# Nanobody design review: a flavin oxidoreductase interface

A lone histidine, able both to hydrogen-bond and to offer a flat ring for packing, sits on a strand at this site on a flavin oxidoreductase from the Terrabacteria group. The site also includes an arginine-bearing helix, nonpolar strand residues and several loops.

Target: MDEAALDVRELRNCFGRFATGVTVVTCAHEQGKHGFTANSFTSVSLDPPLVLVSVDRRTRALPFLKDNHFTINMLKEEQRSVAMHFAGKPETNPPFEWEGTRVKNSLAYIECEPWAEYDGGDHVLIVGKVKKFDYHDGVPLGFYSGNFSKVEPL

Starting nanobody: QVQLVESGGGMVQPGGSLRLSCAASGFTFSYYDMHWVRRAPGKGPEWVSTISYDGSSTSYADSVEGRFTISRDNAKNTLYLQMNSLKPEDTALYYCAKESLSTTIGMMAYWGQGTQVTVSS

Predicted complex (target, then binder):
Amino acid sequence: MDEAALDVRELRNCFGRFATGVTVVTCAHEQGKHGFTANSFTSVSLDPPLVLVSVDRRTRALPFLKDNHFTINMLKEEQRSVAMHFAGKPETNPPFEWEGTRVKNSLAYIECEPWAEYDGGDHVLIVGKVKKFDYHDGVPLGFYSGNFSKVEPL
Amino acid sequence: QVQLVESGGGMVQPGGSLRLSCAASGFTFSYYDMHWVRRAPGKGPEWVSTISYDGSSTSYADSVEGRFTISRDNAKNTLYLQMNSLKPEDTALYYCAKESLSTTIGMMAYWGQGTQVTVSS
């Protein structure tokens, strides 16, 4: 019924039926580097070349995405520990190496300058203009129903 | 209004066991994934374990897998961590943490005050 509040737990479960890849969005500023794990990546446009991520307003890196170049790192299946590290589940020894703002050995990289931001309720839609990209052979890390998962070709 | 109160810490010899509890109030406990995080002296936070909102899925840091068991009782709004085969390296302040209901992966919004675990002979 329209008069009843939506069950947001069930709505999140519904969203989880949409399988995605996994990214880590990274940036650098005067005091260091930040990153966070996201599965909200969307390609937007080829002309101009634009991409989007939806970022929770509580994300510590959010203020830096607005003013700094940032990198979208698409993760490989063997990089689950990297995804967990940047999802607030750090281990004592970081499971990755930096290469500038890149997470070394990722499946793909999209280096962006800030283009625009839009209100997304409890999230901000961050649009980046692509300045540089690379991609490599490998098997992506998937995310489905709240879990990291394998992705296999049909 | 979110409150997370950890208990069950203490001093124990290597090889011993402890069971931590976290009493939750001020939110609908069964809606949220819950976590244990620890902070050893002079170190930053280290994730220990996660349990899904309905208890159907658990995961553990490599350093504790096989020794620690996370569980929850949604009827009692309580999170647990059973710690067996404790090592001196497990000495830390242990926090329970509530994940936000967010489409961004891994948003931990609230932490308790922690309970101290000390493992020494």

All structures and binding outcomes here are computed predictions, untested by experiment. Numbering is sequential along each chain and follows no antibody scheme.

In the starting model, the binder's CDR3 reaches target Arg12, Asp56, His123 and Phe143, while CDR1 and CDR2 meet target Arg9. Framework Trp47 lies against target Met84 and Lys89. Each round mutates the parent sequence, meaning the best binder so far.

## Round 1

Compared with the parent sequence, p.Tyr53His + p.Thr104Val produces much looser predicted binding. Before mutation, CDR2 Tyr53 rests on target Arg9 and hydrogen-bonds to Asn13, while CDR3 Thr104 bonds to target His123 and the Asp56 backbone. The variant cannot be placed reliably. Histidine has a smaller ring and valine lacks a hydroxyl, so either could be responsible.

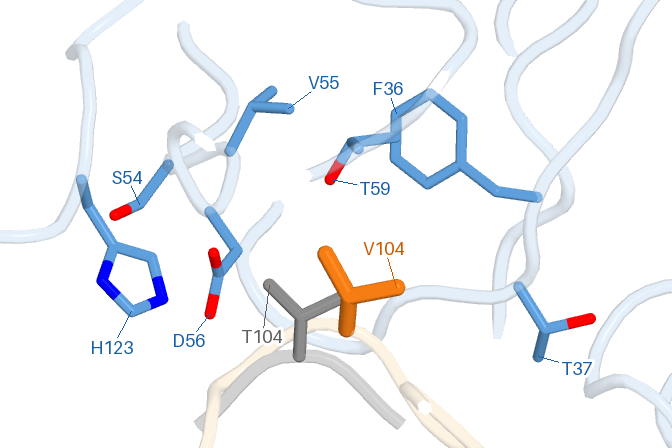
Binder p.Thr104Val near target Asp56 and His123, with the old side chain gray, the new one orange and target residues blue. Throughout, dashed lines are the polar contacts of just the one model drawn; the description keeps to bonds found in a majority of the models.

## Round 2

Here is what p.Thr50Trp + p.Ile105Tyr does: it sharply lowers predicted affinity. CDR2 Thr50 only grazes target Lys89, whereas CDR3 Ile105 nestles against target Thr37, Asn39 and Phe143. No dependable pose emerges with the two larger rings. Crowding is plausible, but cannot be assigned to either position.

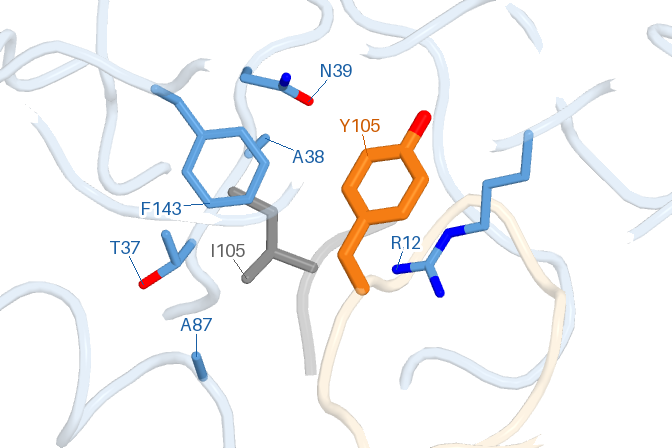
Binder p.Ile105Tyr, laid onto the earlier design's pose, among target Thr37, Asn39 and Phe143.

## Round 3

For the p.Tyr53Asp variant, predicted binding deteriorates greatly. An aspartate might seem a natural partner for target Arg9, yet the model finds no convincing arrangement. The likely loss is the tyrosine's broad ring, which lies against the arginine as a short carboxylate cannot.

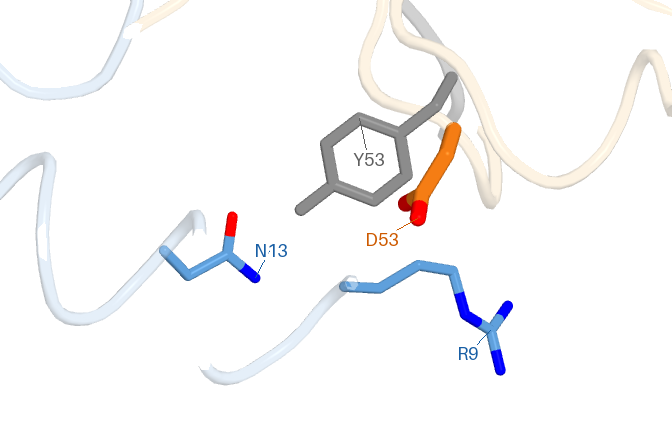
Binder p.Tyr53Asp beside target Arg9 and Asn13.

## Round 4

For this binder, p.Met108Ile helps predicted binding and enters the parent sequence. This CDR3 position moves its contact from target Lys89 to neighbouring Gly88. Isoleucine is shorter and less flexible than methionine, which may let it settle more readily against that target loop.

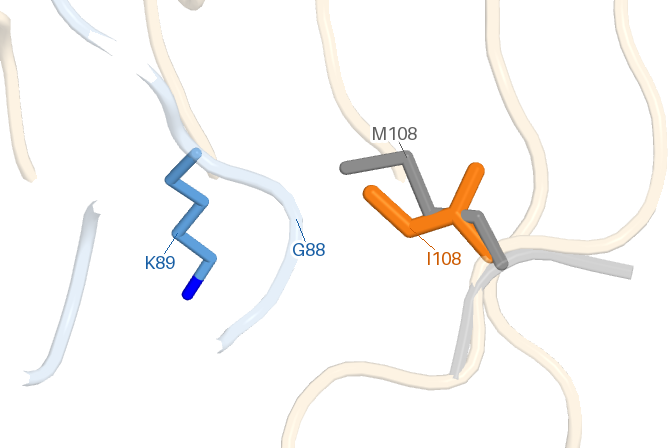
Binder p.Met108Ile beside target Gly88 and Lys89.

## Round 5

Against the new parent sequence, p.Ser100Asp + p.Thr103Gln produces far looser modelled binding. In CDR3, Ser100 hydrogen-bonds to target Arg58, and Thr103 touches target Phe15 and bonds to His123. The variant has no trustworthy pose, leaving it unclear whether the added charge, the longer side chain or both are at fault.

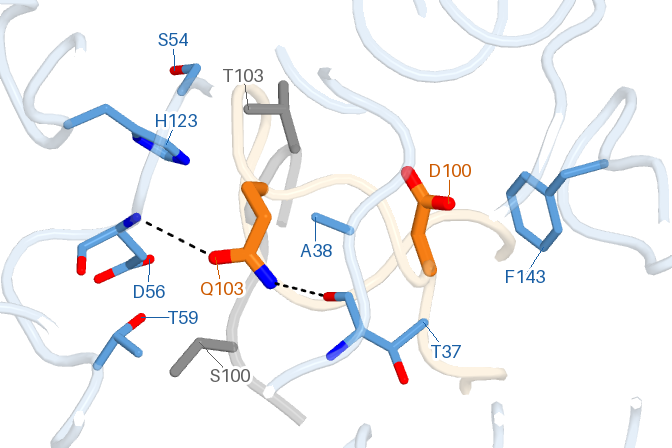
Binder p.Ser100Asp + p.Thr103Gln, with target Ser54, Asp56 and His123.

## Round 6

The p.Met107Ser mutation lowers predicted affinity. CDR3 Met107 lies across target Asp56 and Arg58, while serine touches target Ala87 instead. Binder Ser102 and Thr104 also lose hydrogen bonds to target Asp56, and binder Lys98 approaches the like-charged target Arg58. New packing on target Lys89 and Pro90 does not compensate. Methionine's bulk may help hold CDR3 in shape.

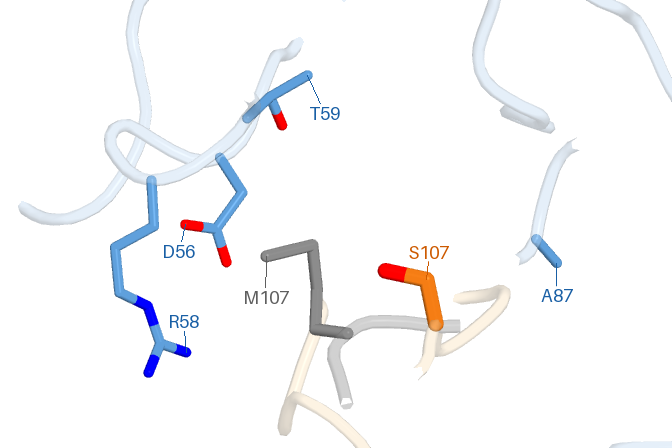
Binder p.Met107Ser with target Asp56, Arg58 and Ala87.

## Round 7

For p.Ser102Ala + p.Ile108Val, binding is expected to deteriorate severely. Binder Ser102 bonds to target Arg12 through its backbone and to Asp56 through its hydroxyl, which alanine lacks. Valine trims the side chain that meets target Gly88. Without a reliable pose, the polar loss and the packing loss cannot be separated.

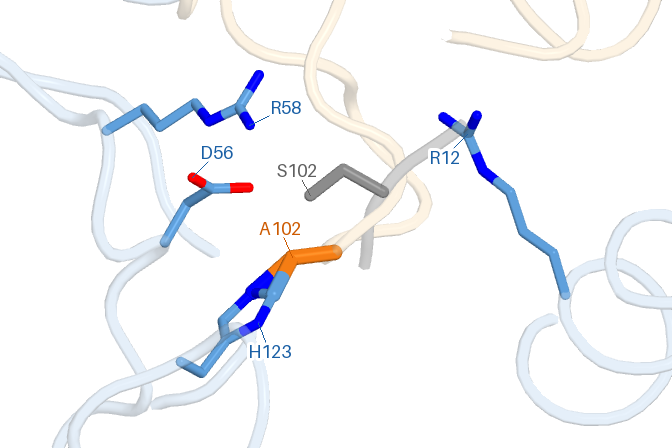
Binder p.Ser102Ala near target Arg12, Asp56 and His123.

## Round 8

Together, p.Ser52Lys + p.Thr104Asn help predicted binding, and both are carried forward. CDR2 Ser52 has no lasting contact, but the longer lysine reaches the backbone of target Gly146. Binder Asn104 keeps threonine's bond to the target Asp56 backbone, gives up His123, and adds a bond to Thr59 and contact with Phe36.

Elsewhere, binder Tyr31 gains target Asp7 and Val8, while binder Thr103 leaves target Phe15. Longer polar reach plausibly helps, though neither mutation can be credited alone.

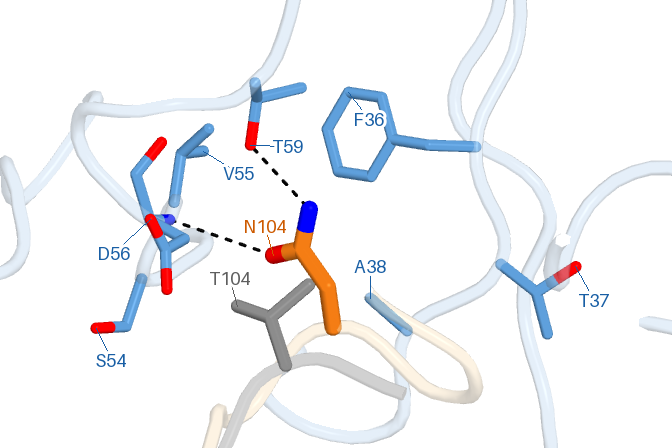
Binder p.Thr104Asn among target Phe36, Asp56 and Thr59.

## Round 9

Compared with the parent sequence, p.Tyr53Phe produces roughly equivalent predicted binding. Phenylalanine drops the hydrogen bond to target Asn13 but still lies on Arg9. Alongside the aspartate result, this suggests that the ring matters more than the hydroxyl. The parent sequence keeps Tyr53.

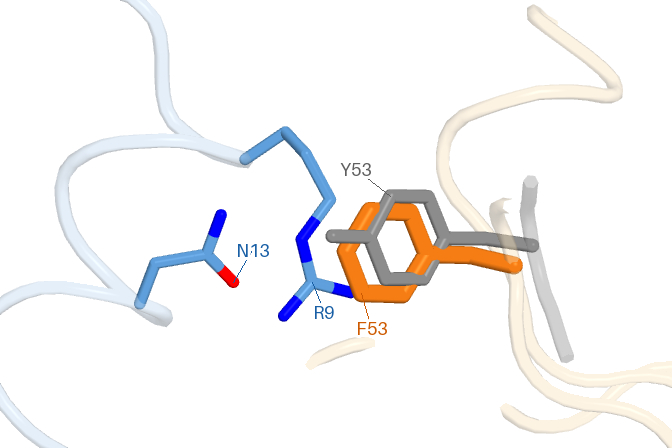
Binder p.Tyr53Phe beside target Arg9 and Asn13.

## Round 10

Here is what p.Thr103Val does: it raises predicted affinity, and so joins the parent sequence. Threonine hydrogen-bonds to target His123 and the Ser54 backbone. Valine, similar in shape but nonpolar, forgoes those bonds, stays against His123 and restores contact with target Phe15.

Next door, binder Asn104 gains target Ala38 and the backbones of Asn39 and Ser40, although binder Ser100 and Ser102 release target Arg58 and Asp56, respectively. The benefit may come from both nonpolar packing and a reseated loop.

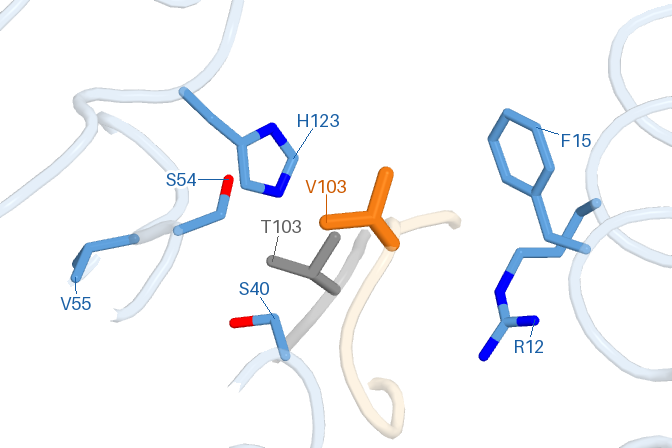
Binder p.Thr103Val among target Phe15, Ser54 and His123.

## Round 11

For the p.Val103Gln + p.Asn104Ser variant, modelled binding deteriorates. Glutamine retains target Phe15 and His123 and adds a bond to Ser54. Serine, however, trades asparagine's bonds to target Asn39, Ser40 and Ser54 for one from its own backbone to Arg12. Binder Gly106 also loses its bond to target Lys89. The contacts point toward serine's short reach, but the pair does not isolate it.

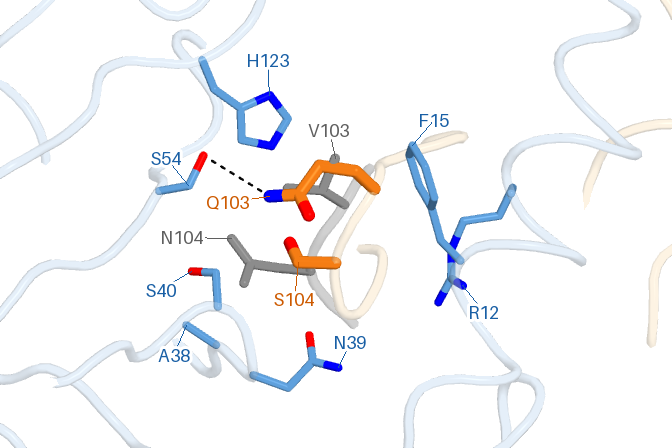
Binder p.Val103Gln + p.Asn104Ser with target Phe15, Asn39, Ser40, Ser54 and His123.

## Round 12

For this binder, p.Tyr31Leu hinders predicted binding. Leucine at this CDR1 position preserves the packing and backbone bond with target Arg9, but loses Val8 and the hydrogen bond to Asp7. Tyrosine's length and polar tip appear useful at this end of the target helix.

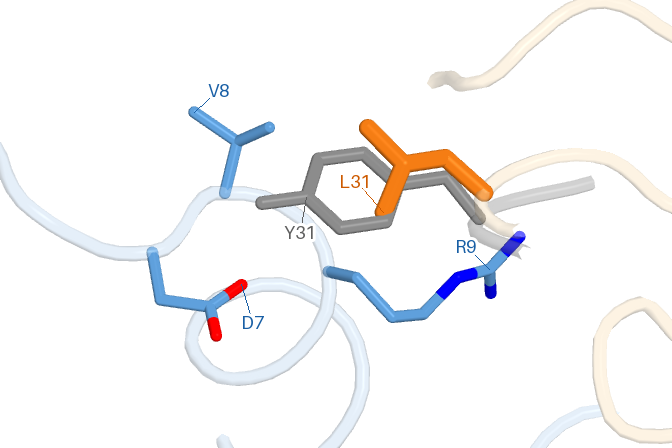
Binder p.Tyr31Leu beside target Asp7, Val8 and Arg9.

## Round 13

Relative to the parent sequence, p.Asn104Ile produces much looser computed binding. Isoleucine touches target Asn39 and Ser40, and its backbone bonds to Arg12, but the amide's hydrogen bonds disappear, as does the bond from binder Gly106 to target Lys89. A nonpolar side chain here probably covers target backbone groups without satisfying them.

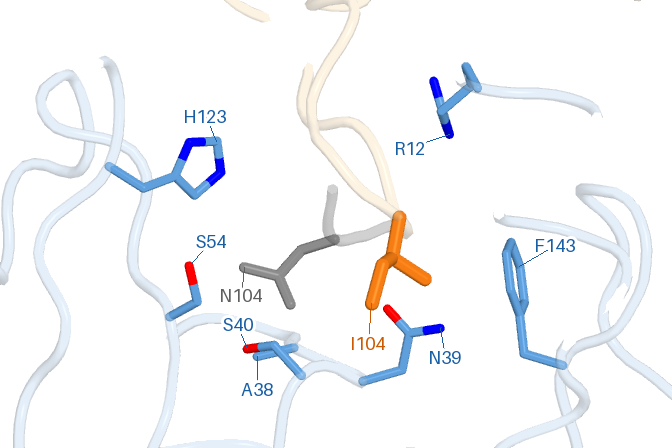
Binder p.Asn104Ile among target Arg12, Asn39, Ser40 and Ser54.

## Round 14

The p.Ile105Asn mutation lowers predicted affinity steeply. Isoleucine fits among target Val22, Thr37, Asn39, Phe143 and Phe148, whereas asparagine merely brushes Thr37 and Ala38. The nanobody shifts, bringing its framework against target Met84 and His85 and breaking the hydrogen bonds of binder Tyr31. An amide seems poorly suited to this largely hydrophobic pocket.

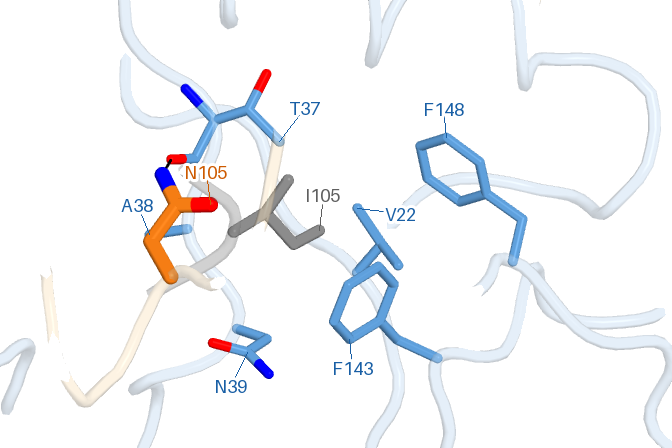
Binder p.Ile105Asn among target Val22, Thr37, Phe143 and Phe148.

## Round 15

For p.Tyr31Arg + p.Leu101Trp, predicted binding deteriorates greatly. Binder Arg31 keeps only its backbone bond to target Arg9 and brings a like charge near it. In CDR3, Trp101 retains leucine's contacts with target Val8 and Arg9 but loses Arg12. Gains elsewhere, including a salt bridge from binder Glu99 to target Arg12, fall short. Either mutation could spoil the fit along the helix.

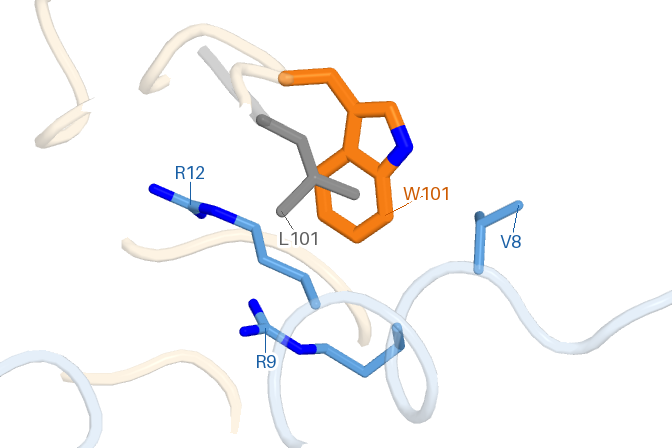
Binder p.Leu101Trp beside target Val8, Arg9 and Arg12.

## Round 16

In the model, p.Val103Tyr strongly hinders binding. Tyrosine still touches target Phe15 and His123, so its own contacts do not explain the drop. Its bulk may displace other residues, since binder Tyr31, Leu101 and Asn104 lose contacts with target Asp7, Arg9 and Ala38, respectively.

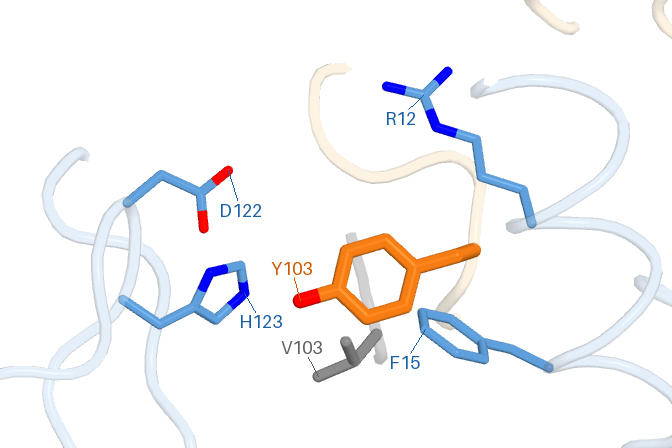
Binder p.Val103Tyr near target Phe15 and His123, with the old binder laid onto the new pose.

## Round 17

Compared with the parent sequence, p.Ile108Tyr produces far looser predicted binding. Binder Ile108 by now shares a backbone-to-backbone bond with target Ala87 and leans on Lys89. Tyrosine meets target Met84 instead, and the nanobody moves. Despite new contacts elsewhere, binder Tyr31 leaves target Asp7 and Val8, and binder His35 leaves target Lys89. The ring is probably too large for isoleucine's place.

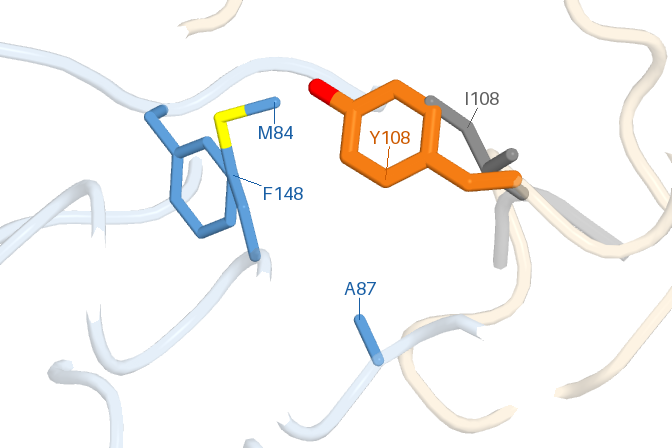
Binder p.Ile108Tyr near target Met84, Ala87 and Phe148, with the old binder laid onto the new pose.

## The resulting design

The best design carries p.Ser52Lys + p.Thr103Val + p.Thr104Asn + p.Met108Ile. Its interface is confidently modelled, and its predicted binding is far better than that of the starting nanobody.

Final sequence: QVQLVESGGGMVQPGGSLRLSCAASGFTFSYYDMHWVRRAPGKGPEWVSTIKYDGSSTSYADSVEGRFTISRDNAKNTLYLQMNSLKPEDTALYYCAKESLSVNIGMIAYWGQGTQVTVSS

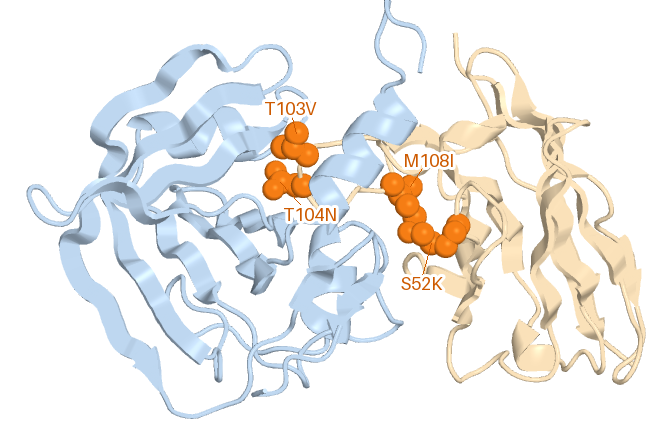
The whole final complex, with the target pale blue, the binder pale orange and side chains that differ from the start as orange spheres.

## What this target wants

The predictions favor a CDR3 tip that alternates nonpolar, polar and nonpolar side chains. Binder position 103 suits a compact valine against target Phe15 and His123. Position 104 suits an asparagine that bonds to the target backbone at Asn39, Ser40 and Ser54. Position 105 suits an isoleucine in the pocket lined by target Val22, Phe143 and Phe148.

Around the target's Arg9 helix, they favor binder Tyr31, Leu101 and either tyrosine or phenylalanine at 53. Near target Ala87 and Lys89, they favor binder Met107 and Ile108, with His35, Trp47, Glu99 and Gly106 of the binder adding contacts that no mutation tests. Binder Lys52 reaches target Gly146, although its separate value is unknown.

On the binder, the predictions argue against tyrosine's bulk at 103 or 108, a nonpolar residue at 104, a polar one at 105, aspartate at 53, leucine at 31 and serine at 107. Extra size or an apparently complementary charge is no guarantee of better predicted binding.